# Side-chain replacements at an antibody interface with a putative carboxymethylenebutenolidase

A cysteine surrounded by aromatic residues marks the site studied here on the putative carboxymethylenebutenolidase of Synechocystis sp. The binder is an antibody Fv. All structures and binding changes are computed, not measured, and reflect how a predictive model rates each variant's interface.

Target sequence: MTVDIKTTLVTIPNQNLQIAGYLAEPVAVGQYPVVIVIQEIFGVNSHIRDVTERVAKEGYVAIAPAIYQRQAPGFEEGYTPEGIEAGRKLKDQTSSAEILSDLEATIAYAQTLPNVKPEEVGLIGFCFGGWIVYLGASLPTVKATASFYGAGIPHWAPGTAEPPITYTDKIQGTLYAFFGLEDTSIPMADTEQIEQALTKYQVNHKIFRYPGADHGFFCDQRASYNAEAAADAWQKVKQLFQTELK

Starting design: VH: QVQLVQSGAEVKKPGSSVKVSCKASGGTFSSYTISWVRQAPGQGLEWMGGIIPIFGTANYAQKFQGRVTITADKSTSTAYMELSSLRSEDTAVYYCARDKYDMWSGYSGMDVWGQGTTVTVSS VL: QSVLTQPPSASGTPGQRVTISCSGSSSNIGSDTVNWYQQLPGTAPKLLIYDNNQRPSGVPDRFSGSKSGTSASLAISGLQSEDEADYYCAAWDDSLSGPVFGGGIKLTVL

Here is the predicted structure of the unmutated complex.
Amino acid sequence: MTVDIKTTLVTIPNQNLQIAGYLAEPVAVGQYPVVIVIQEIFGVNSHIRDVTERVAKEGYVAIAPAIYQRQAPGFEEGYTPEGIEAGRKLKDQTSSAEILSDLEATIAYAQTLPNVKPEEVGLIGFCFGGWIVYLGASLPTVKATASFYGAGIPHWAPGTAEPPITYTDKIQGTLYAFFGLEDTSIPMADTEQIEQALTKYQVNHKIFRYPGADHGFFCDQRASYNAEAAADAWQKVKQLFQTELK
Amino acid sequence: QVQLVQSGAEVKKPGSSVKVSCKASGGTFSSYTISWVRQAPGQGLEWMGGIIPIFGTANYAQKFQGRVTITADKSTSTAYMELSSLRSEDTAVYYCARDKYDMWSGYSGMDVWGQGTTVTVSS
Amino acid sequence: QSVLTQPPSASGTPGQRVTISCSGSSSNIGSDTVNWYQQLPGTAPKLLIYDNNQRPSGVPDRFSGSKSGTSASLAISGLQSEDEADYYCAAWDDSLSGPVFGGGIKLTVL
């Protein structure tokens, strides 16, 4: 059963930076775990806002921070060639250290909210956000992570930073990773490297691979949507958060 | 390996239209941009537009906006380019190309090209 | 009249190093990556260099690319007779919202 929610545009302070955030939360009085929802390359667009609301309807305080706040305040794009080029350039201008700092600031901000359980933090992210939440799972406060089609986890980082796979030994929570078998951005070998790293460092984890699903299979606003894969993945996300956050 | 096979040569009169097909074989069609590039006799390469099948959207060079329509049929792994209101200066070889335009990796480039389709516009 | 400017021709002898230039603007080469295409006579173009300086599988390491500011260069070391072709630079142009090509340069191997 889903719950009634309210949504708010908020500002997340991080030292001198004011990070725009999309907040969705249950209207009923209570104490709820927090889930941070991380954008694709397109900013906090209508899809990410919809996912943030879906998470909140399951009984969480959900917040989506603007990852591109330093590079392009207010950036939001749809699914066009122009949107890909603009978003990809911004992704390449990010910094892993700044991303981790902004995730910590988002957690700290959520912990100031009167309806948040301070020690119950989950992450969910898509594409670039899947990459980010894998990295963010290394933060000691993160209990549950859902990484959707995170490209480049074994071998890419902006600038000269190490890829997120090198942080696997610091992951203390449970991590679920979701991949489409038709996703040419993420070779099978990459998903195998991720699974091997999680196993090596004894991270509690599951890897879900969906036949017939392509990059972006969870997004119902574009042609890559795969209803069967999206429905199964969502059930797994609900189980993960229900088990690990509370 | 992916191959792009285009439809055969066409001879057209001014004012008519032409529709060129581009069929992918040996790989998936869905996540790559399919671009259309033409080359008039003795001239350079000119990008006309492209389609991203996983988004279902097309983008066009301003010069061709209103005259070109680019579509894709994912079920047959076939892209189409239709050019209307043909003129003699539209005589060219028309190529389709797979732009290895991976949203993630950030590089671009047309890594697989069709064999080309000659369109001759004469009165 | 191409958006990217290339000289119309270049030549070299077998074994030489030849450098082919490409000039653009801040809206294309200055802000985006450069690709190079080789077109042998009577054939479709072939991707030779992508992402400024990367070679696709099967392209010999004697082909190299570089970019500085709004200009790019393709270098061919150890020139061979089969390198006789047309060479095109290309980049995404932010103002035109699409890829643009140079006018092409005919390389003759003497």

Binder residues are labelled HC (heavy chain) or LC (light chain), and unlabelled residues belong to the target. Numbering is sequential along each chain and follows no antibody scheme.

## The heavy-chain loops

Trial 1 pairs HC K100S with HC M103I, and the predicted strength of binding grows. In CDR-H3, HC Ile103 meets the same residues as the methionine (Ile41, Phe42, Ile84 and His215), while HC position 100 has no lasting contact in either form. The contacts do not explain the gain. This variant becomes the current lead.

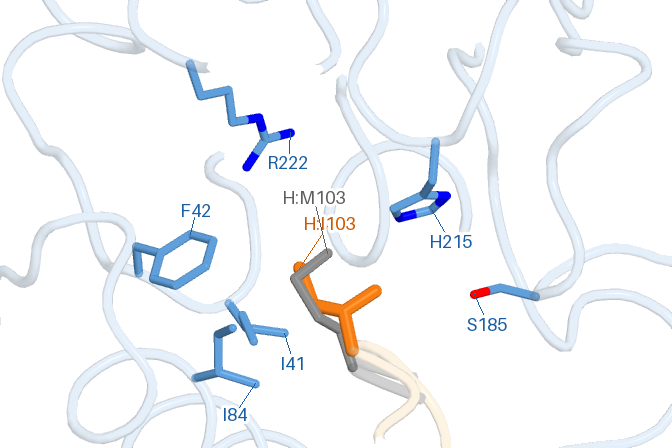
HC M103I near Ile41, Phe42, Ile84 and His215, with the old side chain gray, the new one orange and target residues blue. The close-ups each come from a single predicted structure, whose polar contacts are dashed; the discussion ignores those that don't recur across predictions.

Trial 2 combines HC S31N with HC S100K and, by the model's reckoning, binds about as well as the current lead, which stays. HC Asn31 in CDR-H1 keeps the serine's hydrogen bond to the Glu182 backbone and its contact with Thr184. It loses a hydrogen bond to Asp214, which appears dispensable here.

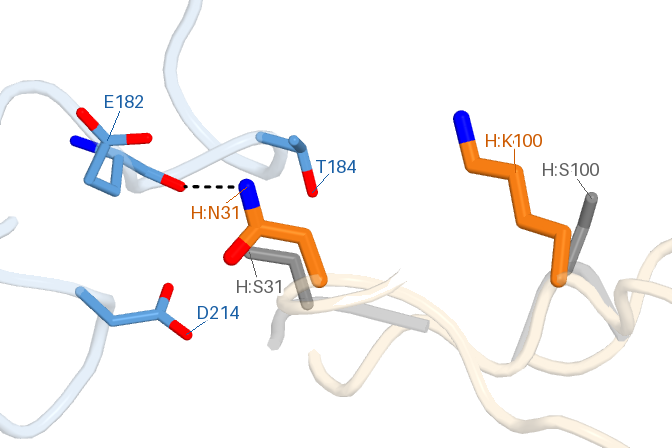
HC S31N and HC S100K, shown with Glu182, Thr184 and Asp214.

Trial 3, HC F55I with HC T57Y in CDR-H2, seems not to matter for predicted binding and is not kept. HC Phe55 lies against Tyr79, Ile84 and Arg222, whereas isoleucine only grazes Ala223. HC Tyr57 turns a glancing contact into a hydrogen bond with the Tyr79 backbone, so a gain may offset a loss.

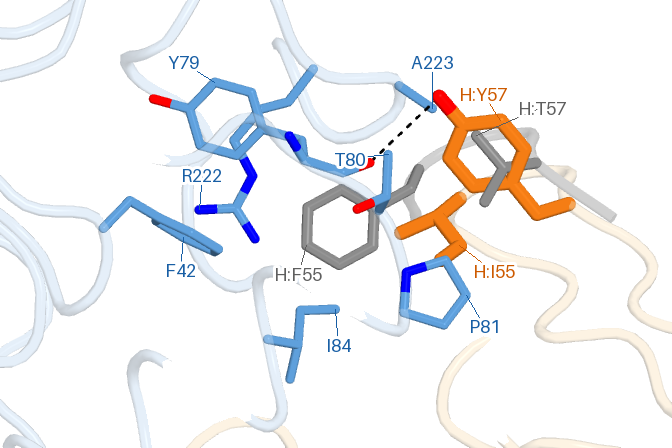
HC F55I and HC T57Y among Tyr79, Ile84, Arg222 and Ala223.

Under HC G106E, in trial 4, modelled affinity moves sharply downward. The CDR-H3 glycine just reaches Arg88, but the variant cannot be placed reliably on the target. Although glutamate could in principle pair with arginine, the loop may need glycine's small size or backbone freedom.

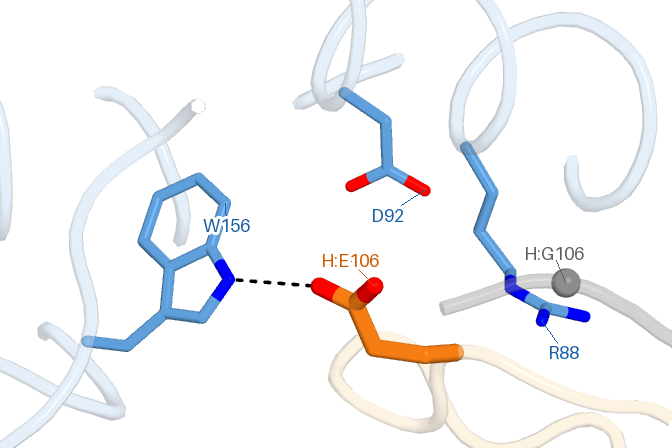
HC G106E near Arg88, Asp92 and Trp156, with the old binder laid onto the new pose.

## CDR-H3 and its neighbouring loops

Trial 5, HC S100K with LC P99V, seems to hurt predicted binding slightly. HC Lys100 brushes Thr184, which the serine does not, and HC Asp102 loses its packing against Ser185. LC position 99 in CDR-L3 stays clear of the target, and the small cost cannot be assigned to either replacement.

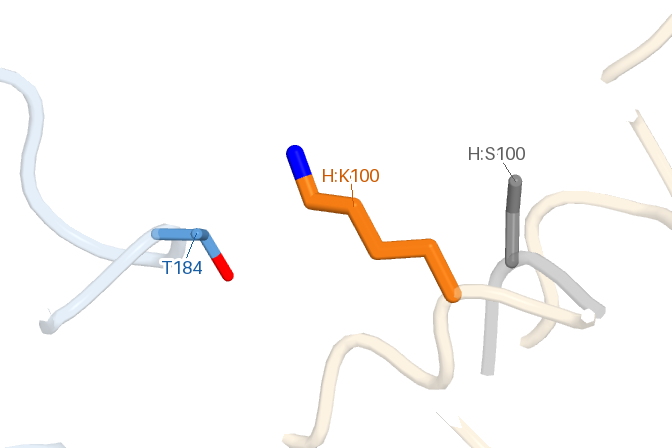
HC S100K beside Thr184.

In trial 6, the effect of HC T33Y with HC S100K on computed binding is positive, giving a new current lead. HC Tyr33 reaches Pro81, where threonine has no stable contact. HC Ser31 also gains a hydrogen bond to Thr184, and HC Ile54 settles against Asp214 and Ser224. Aromatic rings stack well on proline and HC Lys100 has no steady partner, so the tyrosine is a plausible contributor, though it is not tested alone.

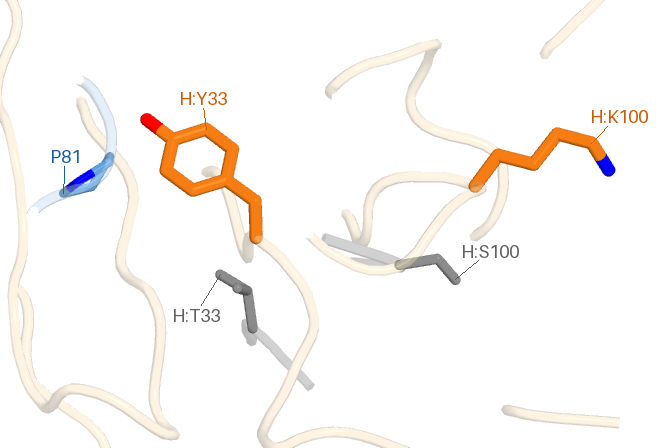
HC T33Y and HC S100K, shown with Pro81.

For the trial 7 variant, carrying HC I52E, HC I103Y, HC Y107N and LC S97H, predicted binding strength persists at about the same level. HC Tyr103 exchanges contact with Ile84 for Ile41, Phe42, Cys127 and His215, and hydrogen-bonds to the Ile41 and Phe128 backbones. HC Asn107 and LC His97 replace faint contacts with hydrogen bonds to Glu85 and Glu82, respectively. However, the pose shifts, HC Glu52 gives up the isoleucine's packing on Pro81, and hydrogen bonds to Thr184 and Ser224 disappear. These changes may cancel, and the current lead stands.

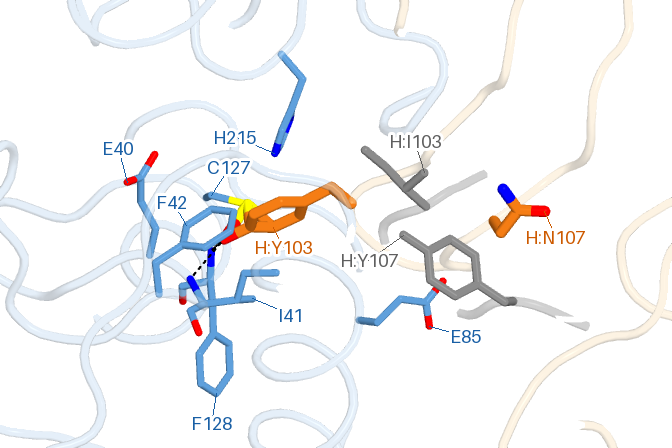
HC I103Y and HC Y107N with Ile41, Glu85, Cys127, Phe128 and His215.

Trial 8 tests LC P99V alone, and the model rates it a weaker binder than the current lead. Neither residue engages the target, so contacts offer no explanation. An indirect effect on CDR-L3 shape or chain pairing is possible.

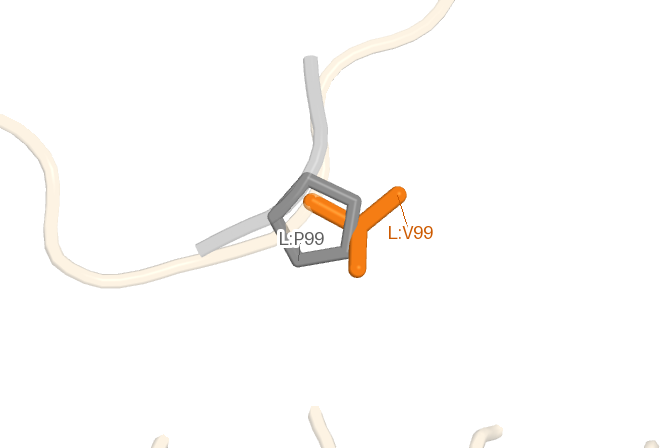
LC P99V, with no target residue close enough to be drawn.

## The cysteine pocket and its rim

Trial 9, comprising HC S35N, HC I103F and LC P99L, appears to hurt predicted binding. HC Ile103 touches only Ile84 in the current lead, while phenylalanine reaches Ile41, Phe42, Cys127 and His215. The other two positions remain off the target. Elsewhere, new contacts form with Glu82, Arg88 and Lys89, but hydrogen bonds to Thr184 and Ala223 vanish and HC Phe55 leaves Phe42. A fuller pocket is evidently not enough in this combination.

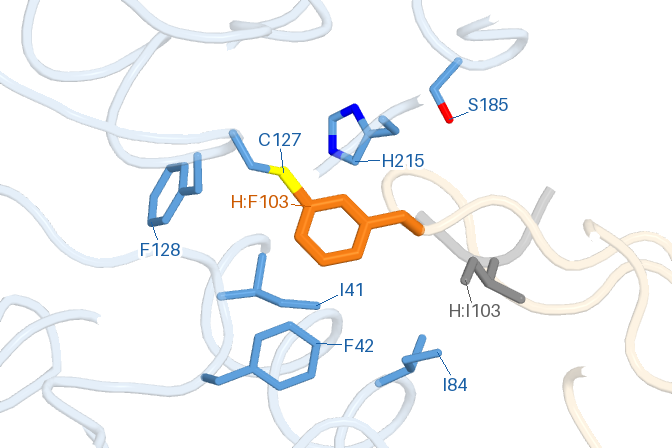
HC I103F among Ile41, Phe42, Cys127 and His215.

Under HC Y101W, HC I103F and LC P99V, in trial 10, expected affinity moves downward. Unlike the tyrosine in the current lead, HC Trp101 rests on Pro81 and hydrogen-bonds to Glu85, and HC Phe103 adds Cys127, Ser185 and His215 to the Ile84 contact. However, HC Asp102 loses its hydrogen bond to Ser185, and HC Trp104 leaves Cys127. The larger rings may displace their neighbours, and LC P99V is already unfavorable alone.

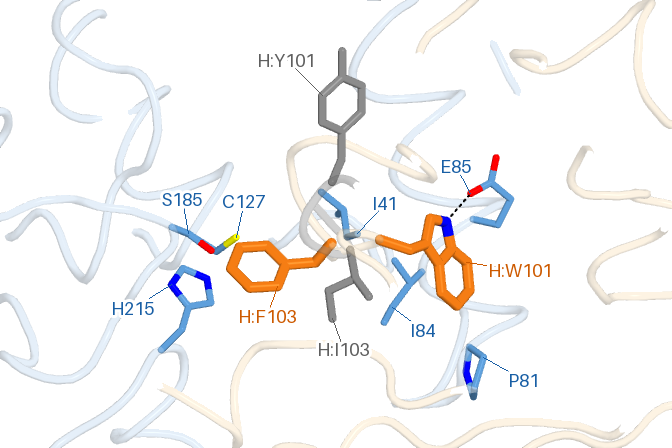
HC I103F and HC Y101W with Pro81, Glu85, Cys127, Ser185 and His215.

Trial 11 joins HC S35N, HC Y101T, HC I103F and LC P99V, and seems to help predicted binding. All four enter the current lead. Only HC Phe103 touches the target, keeping Ile84 and adding Ile41, Cys127 and His215. Framework residue HC Lys74 trades a hydrogen bond to Ala223 for a salt bridge with Asp214. Comparison with trials 9 and 10 suggests that the smaller HC Thr101 helps the loop accommodate phenylalanine, but no variant isolates it.

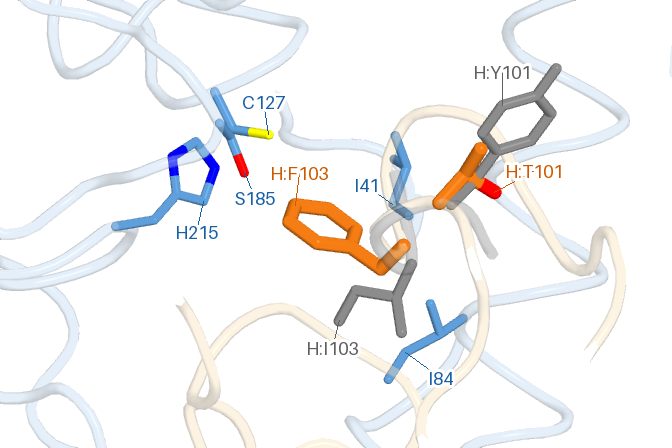
HC I103F and HC Y101T with Ile41, Ile84, Cys127 and His215.

In trial 12, the effect of HC I54E with HC W104L on modelled binding is strongly negative. HC Glu54 forms a salt bridge with Arg222 but puts negative charge beside Asp214, where isoleucine packs. HC Leu104 keeps a backbone hydrogen bond to Lys91 yet loses the tryptophan's packing against Lys91, Cys127, Phe128, Ala151 and Trp156. Charge repulsion, an underfilled pocket or both could be responsible.

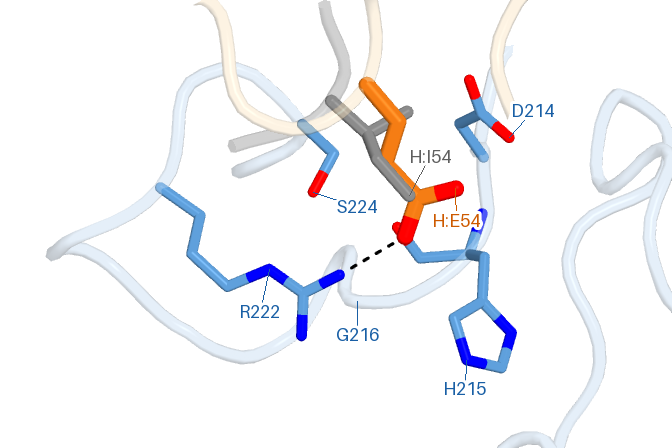
HC I54E near Asp214, His215, Arg222 and Ser224.

For the trial 13 variant, HC F103Y with LC V99Y, predicted binding strength grows, and both replacements carry forward. HC Tyr103 gains a hydrogen bond to His215 and loses contact with Cys127. LC Tyr99, like the valine, has no steady target contact, but HC Tyr107 now bonds to the Pro81 backbone and leans on Glu85, suggesting an adjustment of CDR-H3.

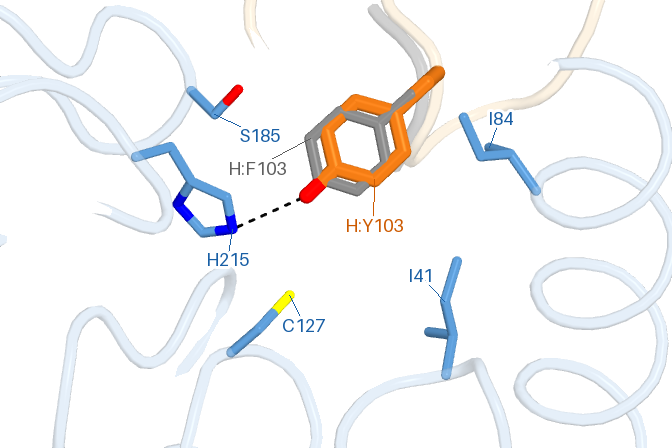
HC F103Y among Ile41, Ile84, Cys127 and His215.

Trial 14 introduces HC I52W, by the model's reckoning a far weaker binder than the current lead. Tryptophan keeps the isoleucine's contact with Ile84 and adds Pro81, but HC Tyr33 loses that proline and HC Phe55 loses its main-chain hydrogen bond with Ala223. The bulky ring probably crowds its neighbours.

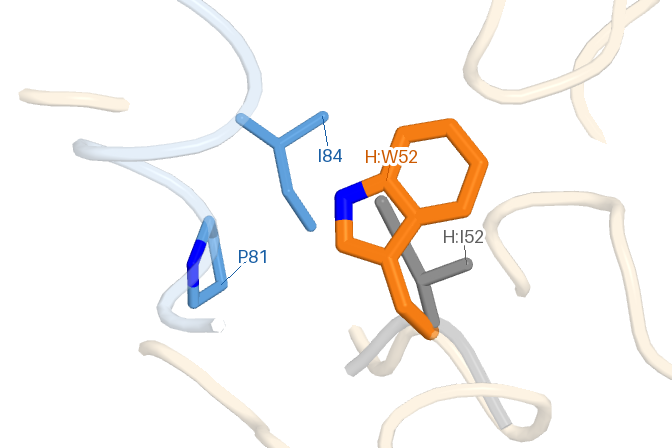
HC I52W beside Pro81 and Ile84.

Trial 15, HC Y103F, appears to help predicted binding and is kept. Phenylalanine gives up Ile41 and the His215 hydrogen bond but regains Cys127, so the hydroxyl may not repay the cost of burying it. This variant differs from that of trial 11 only by LC V99Y, which identifies that replacement as beneficial, presumably indirectly.

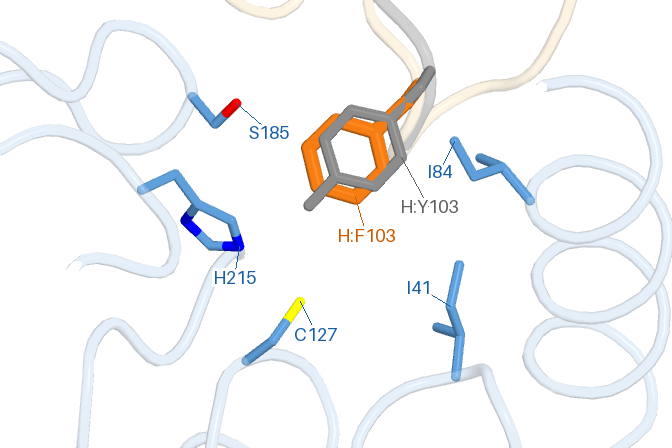
HC Y103F among Ile41, Ile84, Cys127 and His215.

## The interface as a whole

The trial 15 variant is the best overall and is predicted to bind far better than the starting design. It carries HC T33Y, HC S35N, HC Y101T, HC M103F and LC P99Y.

Final design: VH: QVQLVQSGAEVKKPGSSVKVSCKASGGTFSSYYINWVRQAPGQGLEWMGGIIPIFGTANYAQKFQGRVTITADKSTSTAYMELSSLRSEDTAVYYCARDKTDFWSGYSGMDVWGQGTTVTVSS VL: QSVLTQPPSASGTPGQRVTISCSGSSSNIGSDTVNWYQQLPGTAPKLLIYDNNQRPSGVPDRFSGSKSGTSASLAISGLQSEDEADYYCAAWDDSLSGYVFGGGIKLTVL

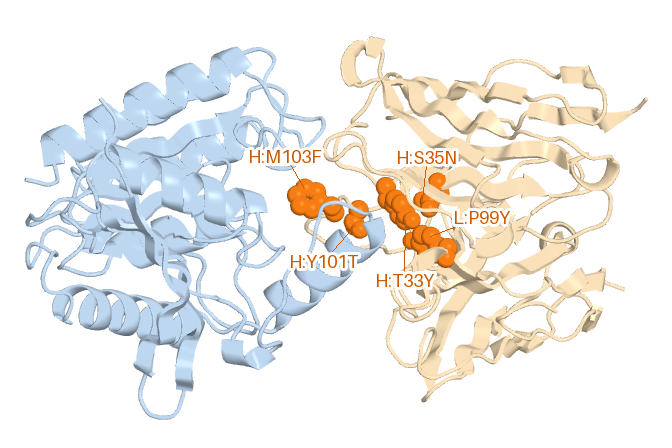
The final complex, with the target pale blue, the binder pale orange and side chains that differ from the start as orange spheres.

The predictions favor aromatic rings around Cys127: HC Phe103 against Ile84 and His215, and HC Trp104 against Phe128 and Trp156. Along the target's Tyr79 to Glu85 stretch, the favored design places HC Tyr33, HC Phe55 and HC Tyr107 alongside the medium-sized HC Ile52. Polar residues secure the rim, with HC Ser31 at Thr184, HC Asp102 at Ser185, HC Lys74 at Asp214, and LC Asp32 and LC Asp94 at Lys89. The uncharged HC Ile54 pairs its backbone with Ser224, and tyrosine is favored at LC position 99 despite lying outside the contact surface.

The predictions disfavor tryptophan at HC position 52, glutamate in place of HC Gly106, and an acid beside Asp214 combined with a smaller residue at HC position 104. They often give no reward for a new contact that comes at the expense of neighbouring ones.